Reading an antibody interface, substitution by substitution

The surface this antibody Fv covers lies mostly toward the target's C-terminal end, where a helix and its trailing tail run beside a pair of strands. The target is a DRBM domain-containing protein from Rhizoctonia solani. All structures and outcomes here are computed, with each substitution judged from a model of the complex rather than by measurement.

Target: MAFSANPNDFVMRLNNMLQAQGRLADLSWRETNTAVIGPAHGPEWTIAALINGQEYGWGTHRTKQGARHEAARMTLRNLEMIDMVDE

Starting design: VH: EVQLVESGGGVVQPGRSLRLSCAASGFTFSKYVMHWVRQAPGKGLEWVAVINKDGTIAYYADSVKGRFTISRDNSKSTLYLQMNNLRAEDTAVYYCARGRYTDRRGSLGIGSTLDYWGQGTLVTVSS VL: QSVLTQPPSVSAAPGQKVTISCSGSSSLSGNAIISWYQQLPGTAPKLLIYDNNKRRSGIPDRFSGSKSGTSATLGITGLQTGDEADYYCGTLIPSIITFVFGGGTKLTVL

The predicted pose of the binder on its target:
Amino acid sequence: MAFSANPNDFVMRLNNMLQAQGRLADLSWRETNTAVIGPAHGPEWTIAALINGQEYGWGTHRTKQGARHEAARMTLRNLEMIDMVDE
Amino acid sequence: EVQLVESGGGVVQPGRSLRLSCAASGFTFSKYVMHWVRQAPGKGLEWVAVINKDGTIAYYADSVKGRFTISRDNSKSTLYLQMNNLRAEDTAVYYCARGRYTDRRGSLGIGSTLDYWGQGTLVTVSS
Amino acid sequence: QSVLTQPPSVSAAPGQKVTISCSGSSSLSGNAIISWYQQLPGTAPKLLIYDNNKRRSGIPDRFSGSKSGTSATLGITGLQTGDEADYYCGTLIPSIITFVFGGGTKLTVL
């Protein structure tokens, strides 16, 4: 089911693409939070999208949601390189 | 049967340009990711570049980035490699190869393979 | 350094068995997918093994592939003089869409 009002919702687009292929269960996320030293800084999130245990994209952002969106954007771009499996 | 035939190789001076072509037949060209791979005389294989099915996204080895451009014309079933500012270390046999996503039933964890190769075209860069 | 490392050469007599290793660097994912290519003298490479251990159609079963972690192995049994060739492992790095080859292994059949 595709329920997105924003075409730039890259996480939803990635989930929908993999679900349509029956492969959403192959997707996982590696999340890392790194404290930035200094009183003006908050934590920084680094998130990678893994498909069958291989990294396809990653992102960094001050929020977890922002990092996941950037990771999904990169992953969708790199998945453009998927070729046809049957002729 | 799948066939890939490269052409456009030759002897050129450093700093010059060449354009290689790869004519494809025996399969639906527009449905496949395509690669260039080169092999310097007496050396191993070096991946050069890849282009997606519609030609809108390309990736390059660091050794050629900024000098080489991969492209395709799906209406002619032809892959191209534009090579600018050639150097002696670009001397090699250049192969086009068909990318095959080998995952049966849609697993994305299977990496691309290079399932069919042309016979290559020789590029010699020398004074 | 090299992402995939292969021995420069191996040799054995006709009828014997050899293995060719392909060792991934520490940066390579343990879930990376390895393919193997044969290049007979004077010819273009051809795909032998894909998805770590699957033979391409038409490849005899005396060719086999296996992988454990980042280390992959091509096995060849019942060696024939026609197996004398260069053998390459290869893998795609999906996060940067870069295909890499090992340095190649020359098999001599004595």

Numbering runs sequentially along each chain, not by an antibody scheme. Binder residues are marked heavy or light, and all others belong to the target. Each trial modifies the parent, meaning the best design so far.

1. Is the variant with heavy I51F, heavy K53Y and light S95W the better binder? Prediction: no, far worse. In the parent, heavy Ile51 grazes Met81, heavy Lys53 lies against Asp83, and light Ser95 hydrogen-bonds through its backbone to Glu55 and Asn78. The variant cannot be placed reliably. Three aromatic rings may be too much bulk, though none can be singled out.

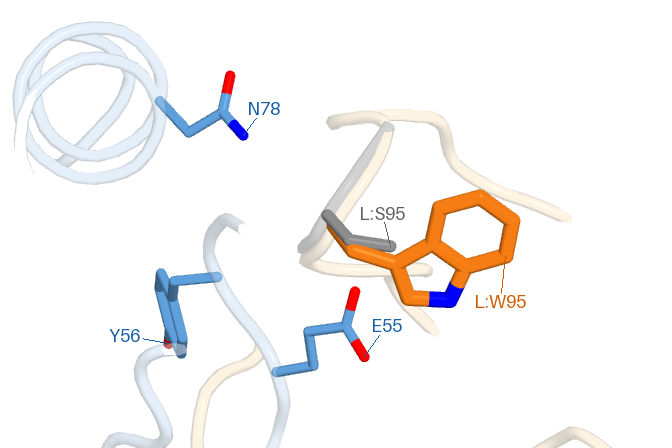
Light S95W overlaid on the parent's pose near Glu55, Tyr56 and Asn78, with the old side chain gray, the new one orange and target residues blue. Throughout, dashed lines are the polar contacts of just the one model drawn; the text follows the consensus of the predictions, so the two can differ.

2. What is your verdict on heavy R98D with heavy G99D: help, hindrance or neither? Prediction: a major hindrance. Heavy Arg98 has no lasting target contact, heavy Gly99 only brushes Asp83, and the variant finds no dependable pose. Added negative charge may repel the acidic tail, or losing the arginine may unsettle the base of CDR-H3.

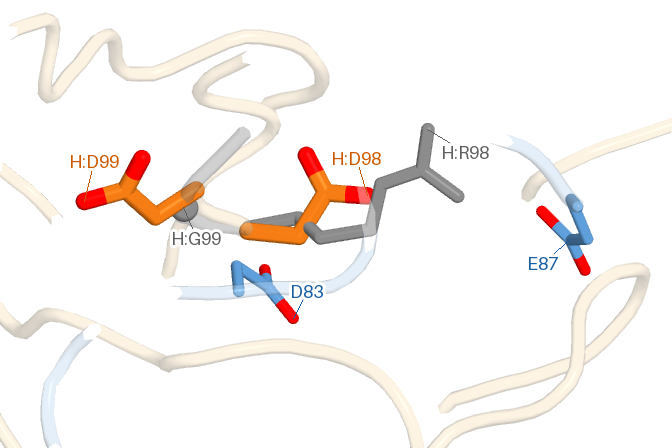
Heavy R98D and G99D overlaid on the parent's pose, with Asp83 and Glu87.

3. How does heavy G99D with heavy Y101P change affinity? Prediction: it probably stays about the same. Heavy Asp99 makes no steady contact. Heavy Tyr101 rested on Ile82 and Asp83, whereas the proline meets Asp83, Met84 and Val85, and heavy Arg104 gains a salt bridge to Asp86. The aspartate is tolerated here, which casts suspicion on R98D, or the paired charges, in trial 2.

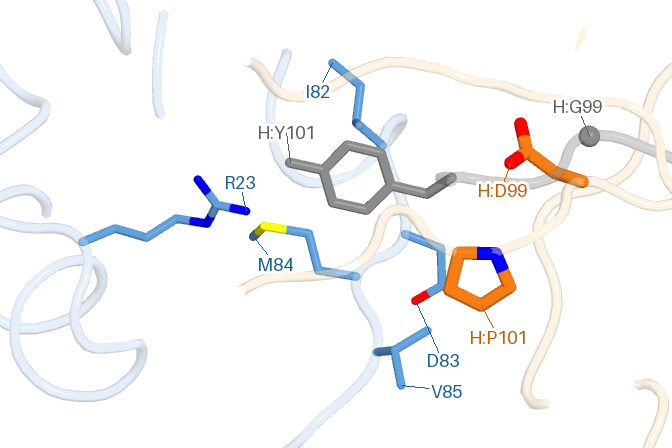
Heavy Y101P and G99D, with Arg23 and Ile82 through Val85.

4. Do heavy K31M, heavy G106E and light P94L make a better binder? Prediction: no, a worse one. Heavy Lys31 skims Asp83, the heavy Gly106 backbone bonds to Arg23, and light Pro94 sits against Gln54 and Tyr56. The variant's placement is uncertain. Glycine and proline both shape loops, so replacing either could disturb the fit.

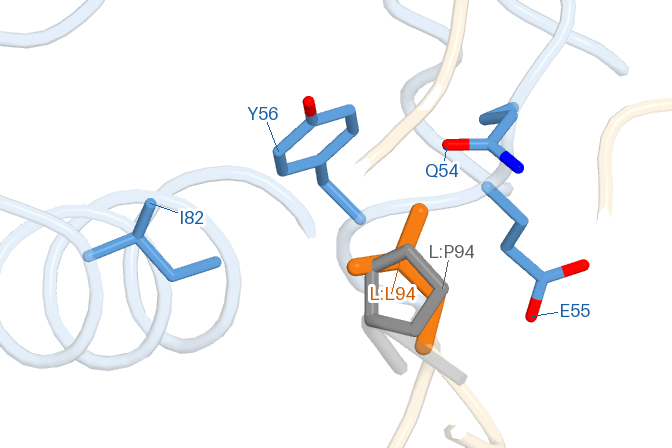
Light P94L, with Gln54, Glu55, Tyr56 and Ile82.

5. Would you call heavy L108M with light P94K a help, a hindrance or neither? Prediction: a hindrance. Heavy Leu108 nestles against Leu18, Ile51 and Leu79 in the parent, but no convincing arrangement emerges for the variant. Both new side chains are more flexible, and lysine also gives up proline's hold on the backbone. Either substitution could be responsible.

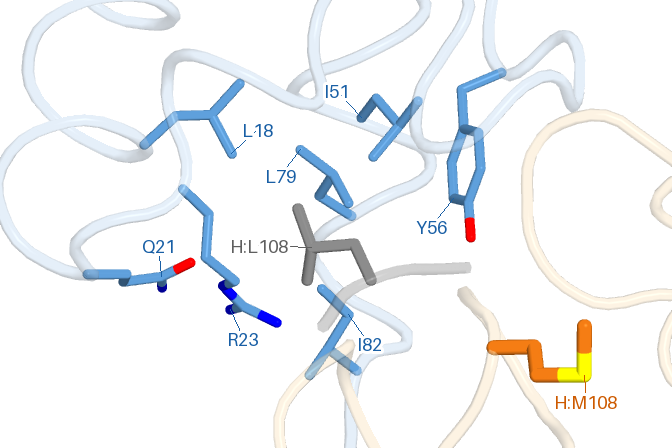
Heavy L108M overlaid on the parent's pose, among target residues including Leu18, Ile51 and Leu79.

6. What do heavy G99L and light I97V do to affinity? Prediction: they probably raise it greatly, and this variant becomes the parent. Where glycine hardly reached Asp83, heavy Leu99 packs against Ile82, as light Leu92 now does too. Light Val97 keeps the isoleucine's contacts with Asn78 and Met81. Covering the hydrophobic Ile82 plausibly explains the gain, although neither substitution is tested alone.

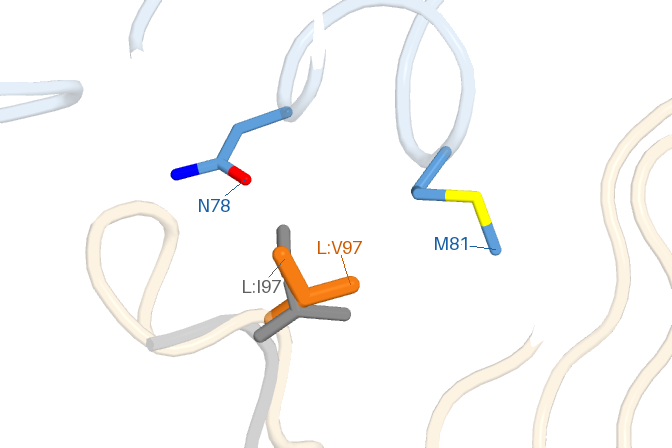
Light I97V, with Asn78 and Met81.

7. Is the variant with heavy Y59K, light A32L and light V97S an improvement? Prediction: no, it is worse. Heavy Tyr59 hydrogen-bonds to Arg77 and Asn78 and leans on Met81, while the lysine only grazes the latter two. Light Leu32 loses alanine's faint touch on Gln54. Light Ser97 gains a hydrogen bond to Asn78 and still meets Met81. Thinner nonpolar cover for that methionine, or a positive charge near Arg77, may outweigh the new bond.

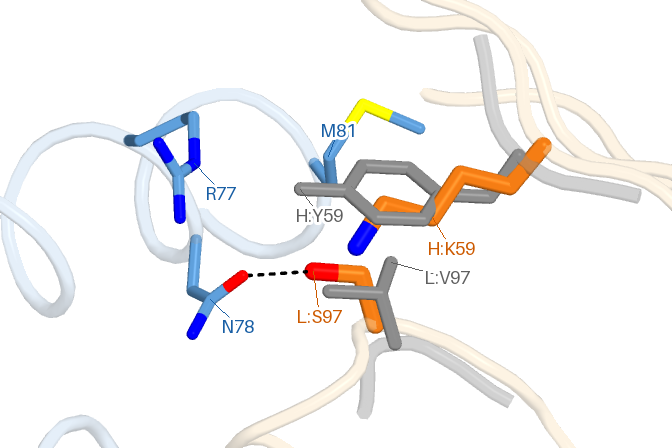
Heavy Y59K and light V97S, with Arg77, Asn78 and Met81.

8. Your verdict on heavy K53R, heavy R104P and light I33A? Prediction: a hindrance. Heavy Lys53 skims Asp83, Met84 and Val85, but the arginine reaches only Val85. Heavy Pro104 gives up glancing contacts with Gln21, Gly22 and Asp86, and light Ala33 one with Gln54. Light Asn31 trades packing on Gly53 for a hydrogen bond to the target's Asn52 backbone. These small changes identify no clear cause.

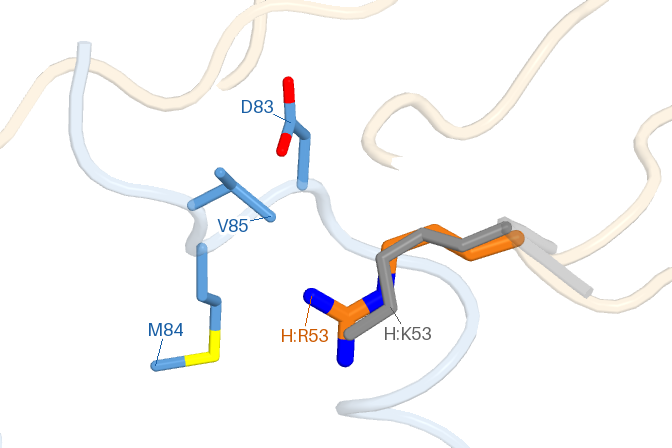
Heavy K53R, with Asp83, Met84 and Val85.

9. How does affinity respond to heavy R104W, light P94F and light V97M? Prediction: it probably falls steeply. Heavy Arg104 is peripheral, but light Pro94 fits against Gln54, Tyr56 and Ile82, and light Val97 against Asn78 and Met81. The variant has no trustworthy pose, perhaps because larger side chains crowd that close fit.

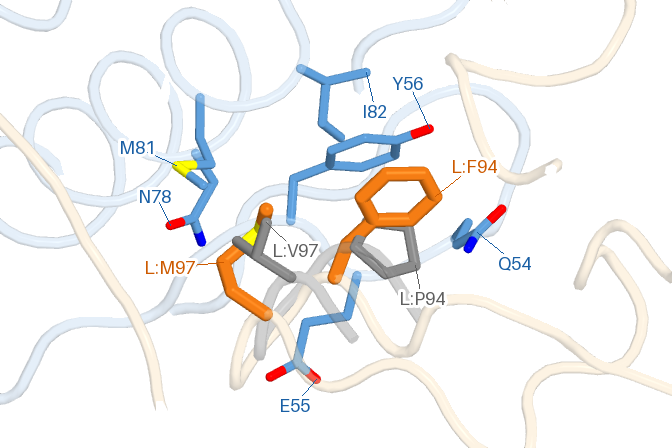
Light P94F and V97M, with Gln54 through Tyr56, Asn78, Met81 and Ile82.

10. Does heavy N52S with light P94F bind better than the parent? Prediction: no, far worse. Heavy Asn52 touches Glu80 and Met81, while the shorter serine keeps only Met81. Light Phe94 retains the proline's partners, yet the pose shifts. CDR-H3 gains backbone hydrogen bonds to Ile82 and Met84, but heavy Arg104 comes near the like-charged Arg23. Repulsion and the lost Glu80 contact may both contribute.

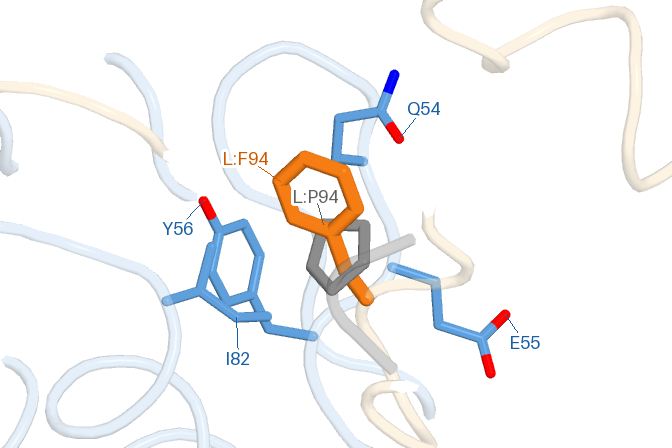
Light P94F, with Gln54, Glu55, Tyr56 and Ile82.

11. Are heavy L108G and light F99L a help, a hindrance or neither? Prediction: a help, and both are carried forward. In this parent heavy Leu108 no longer holds a steady contact, and the glycine just brushes the target's Asn52. Light position 99 stays off the target either way. Heavy Val33 and heavy Leu99 gain packing on Met84, and heavy Tyr101 on Val85. The benefit seems indirect, perhaps from loops settling closer to the tail.

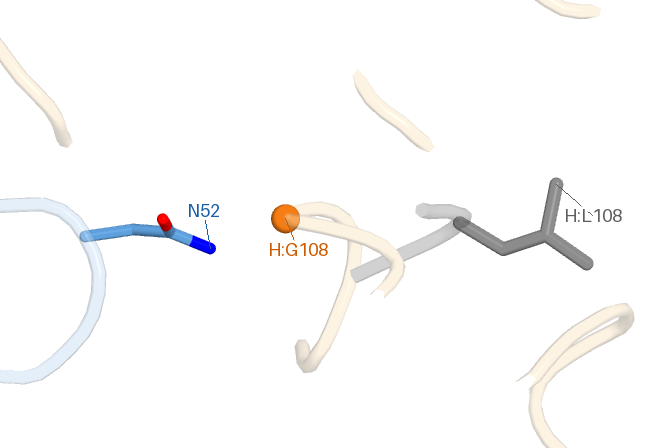
Heavy L108G beside the target's Asn52, with the parent overlaid on the new pose.

12. How do heavy K53R, I57L and Y59N change affinity? Prediction: they probably raise it, giving a new parent. Heavy Arg53 packs on Met84, which lysine only skimmed, and heavy Leu57 adds Glu80 to isoleucine's partners, Arg77 and Met81. Heavy Asn59 surrenders tyrosine's hydrogen bonds and hardly meets Met81, so those bonds appear dispensable here. The heavy Gly108 backbone now bonds to Arg23 and the target's Asn52, while heavy Thr102 loses its backbone bond to Met84. K53R also appeared in trial 8, a reminder that outcomes belong to whole combinations.

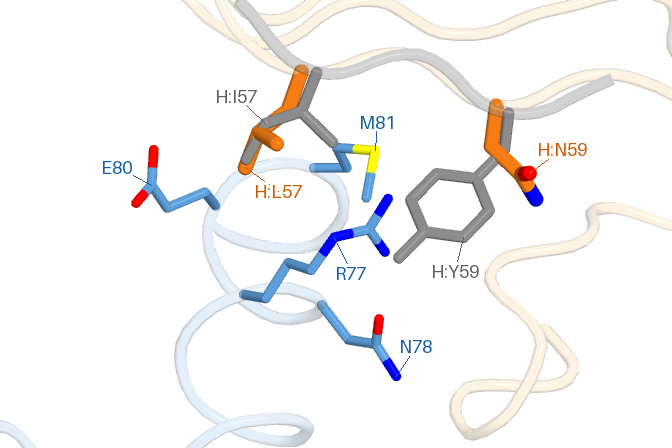
Heavy I57L and Y59N, with Arg77, Asn78, Glu80 and Met81.

13. Is the heavy N52V and T56S variant the stronger binder? Prediction: no, it is far weaker. Heavy Asn52 hydrogen-bonds to Glu80, which valine's side chain cannot do, and the valine lies on Met81 instead. Heavy Ser56 drops threonine's faint Glu80 contact. Heavy Val50 also leaves Met81, and heavy Gly108 loses both bonds. Together with trial 10, this suggests that asparagine's reach and polarity suit Glu80.

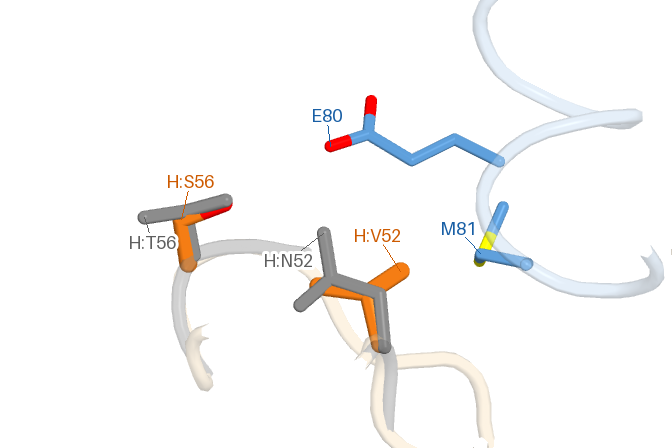
Heavy N52V and T56S, with Glu80 and Met81.

14. What is your verdict on heavy K31N with heavy L99I? Prediction: neither help nor hindrance, really. Heavy Asn31 exchanges lysine's slight touch on Met84 for a hydrogen bond to Glu87, and heavy Ile99 packs on Met84 as leucine does. Either branched hydrophobe seems to serve, and a bond to the chain's exposed end may be worth little. The parent stays.

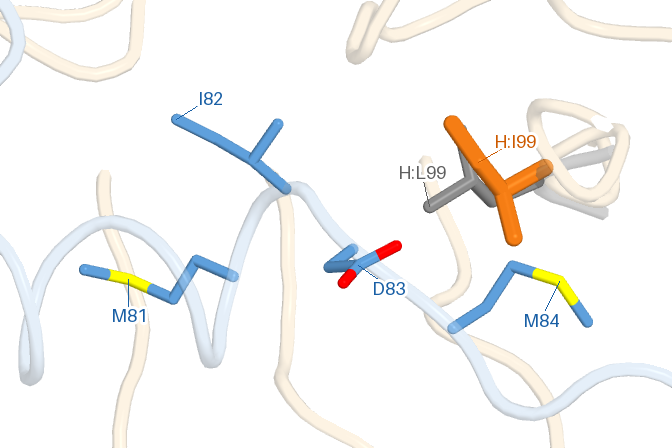
Heavy L99I, with Met81 through Met84.

15. What happens to affinity with heavy L57F, heavy G108A and light S29T? Prediction: it probably drops sharply. Heavy Phe57 keeps Arg77 and Met81 but loses Glu80. Heavy Ala108 keeps the backbone bond to the target's Asn52 but not to Arg23. Light Thr29 lets go of Gln54, as does the light Asn31 backbone. Each addition of bulk coincides with a lost contact, suggesting little spare room.

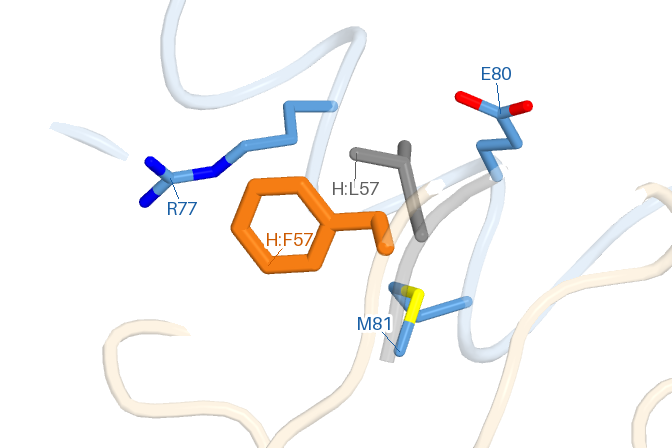
Heavy L57F, with Arg77, Glu80 and Met81.

16. Do heavy D54S and A58T yield a better binder? Prediction: no, a comparable one. Heavy Ser54 removes a negative charge near Glu80, and heavy Thr58 grazes Arg77 and Met81 just as alanine does. Heavy Gly108 loses both hydrogen bonds. Relief of repulsion may offset that loss, or neither may matter much.

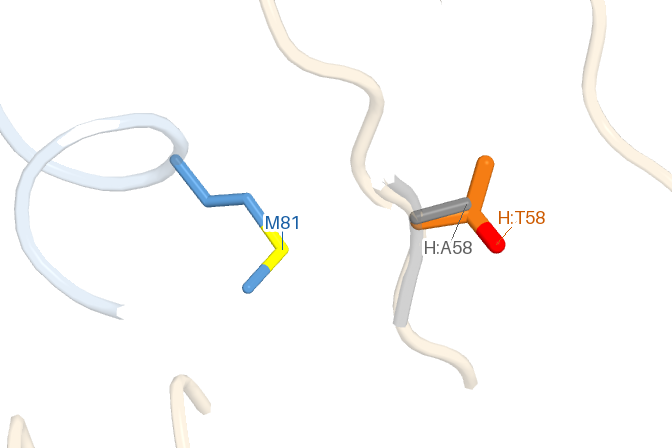
Heavy A58T, with Met81.

17. Help, hindrance or neither: heavy L99D with heavy S112L? Prediction: a severe hindrance. Heavy Asp99 scarcely meets Met84, where leucine packed, and heavy Leu112 forfeits serine's hydrogen bond to the Ile82 backbone. Other contacts with Glu80, Met81 and Arg23 go too, despite a few gains elsewhere. Unlike in trial 3, aspartate here displaces a hydrophobic contact, which may explain part of the difference.

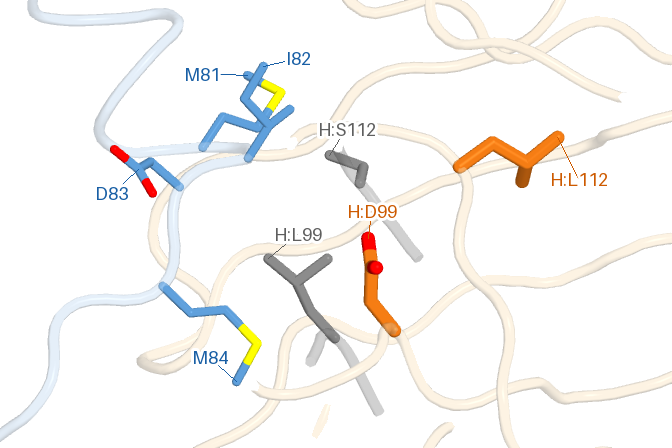
Heavy L99D and S112L, with Met81 through Met84.

The best design comes from trial 12. It carries heavy K53R, I57L, Y59N, G99L and L108G with light I97V and F99L, and is predicted to bind far better than the start, with a confidently modelled interface.

Final design: VH: EVQLVESGGGVVQPGRSLRLSCAASGFTFSKYVMHWVRQAPGKGLEWVAVINRDGTLANYADSVKGRFTISRDNSKSTLYLQMNNLRAEDTAVYYCARLRYTDRRGSGGIGSTLDYWGQGTLVTVSS VL: QSVLTQPPSVSAAPGQKVTISCSGSSSLSGNAIISWYQQLPGTAPKLLIYDNNKRRSGIPDRFSGSKSGTSATLGITGLQTGDEADYYCGTLIPSIVTLVFGGGTKLTVL

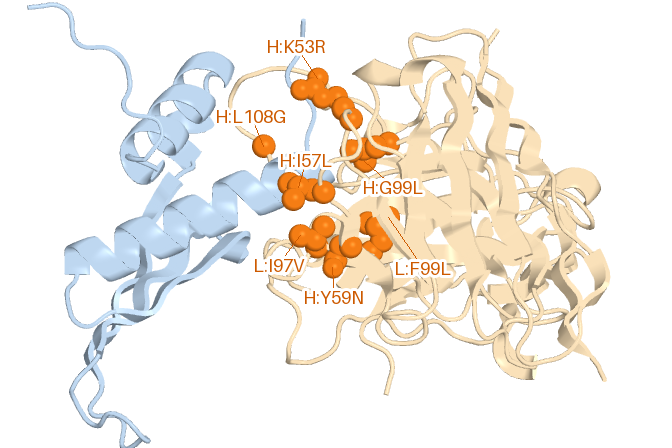
The final complex, with the target pale blue, the binder pale orange and side chains that differ from the start as orange spheres.

What does this target want? The predictions favor moderate-sized nonpolar side chains around Met81, Ile82 and Met84: leucine or isoleucine at heavy 99, leucine at heavy 57 and valine at light 97, supported by heavy Val33, heavy Tyr101 and light Leu92. They favor polar partners alongside, with heavy Asn52 bonding to Glu80 and heavy Ser112 to the Ile82 backbone. Glycine suits heavy 108, and light Pro94 and light Ser95 hold the strand from Gln54 to Tyr56.

The predictions disfavor replacing heavy Asn52 or light Pro94, adding bulk along CDR-L3, and putting aspartate at heavy 98 or in place of heavy Leu99. Since every trial combines substitutions, these preferences are inferences about individual positions.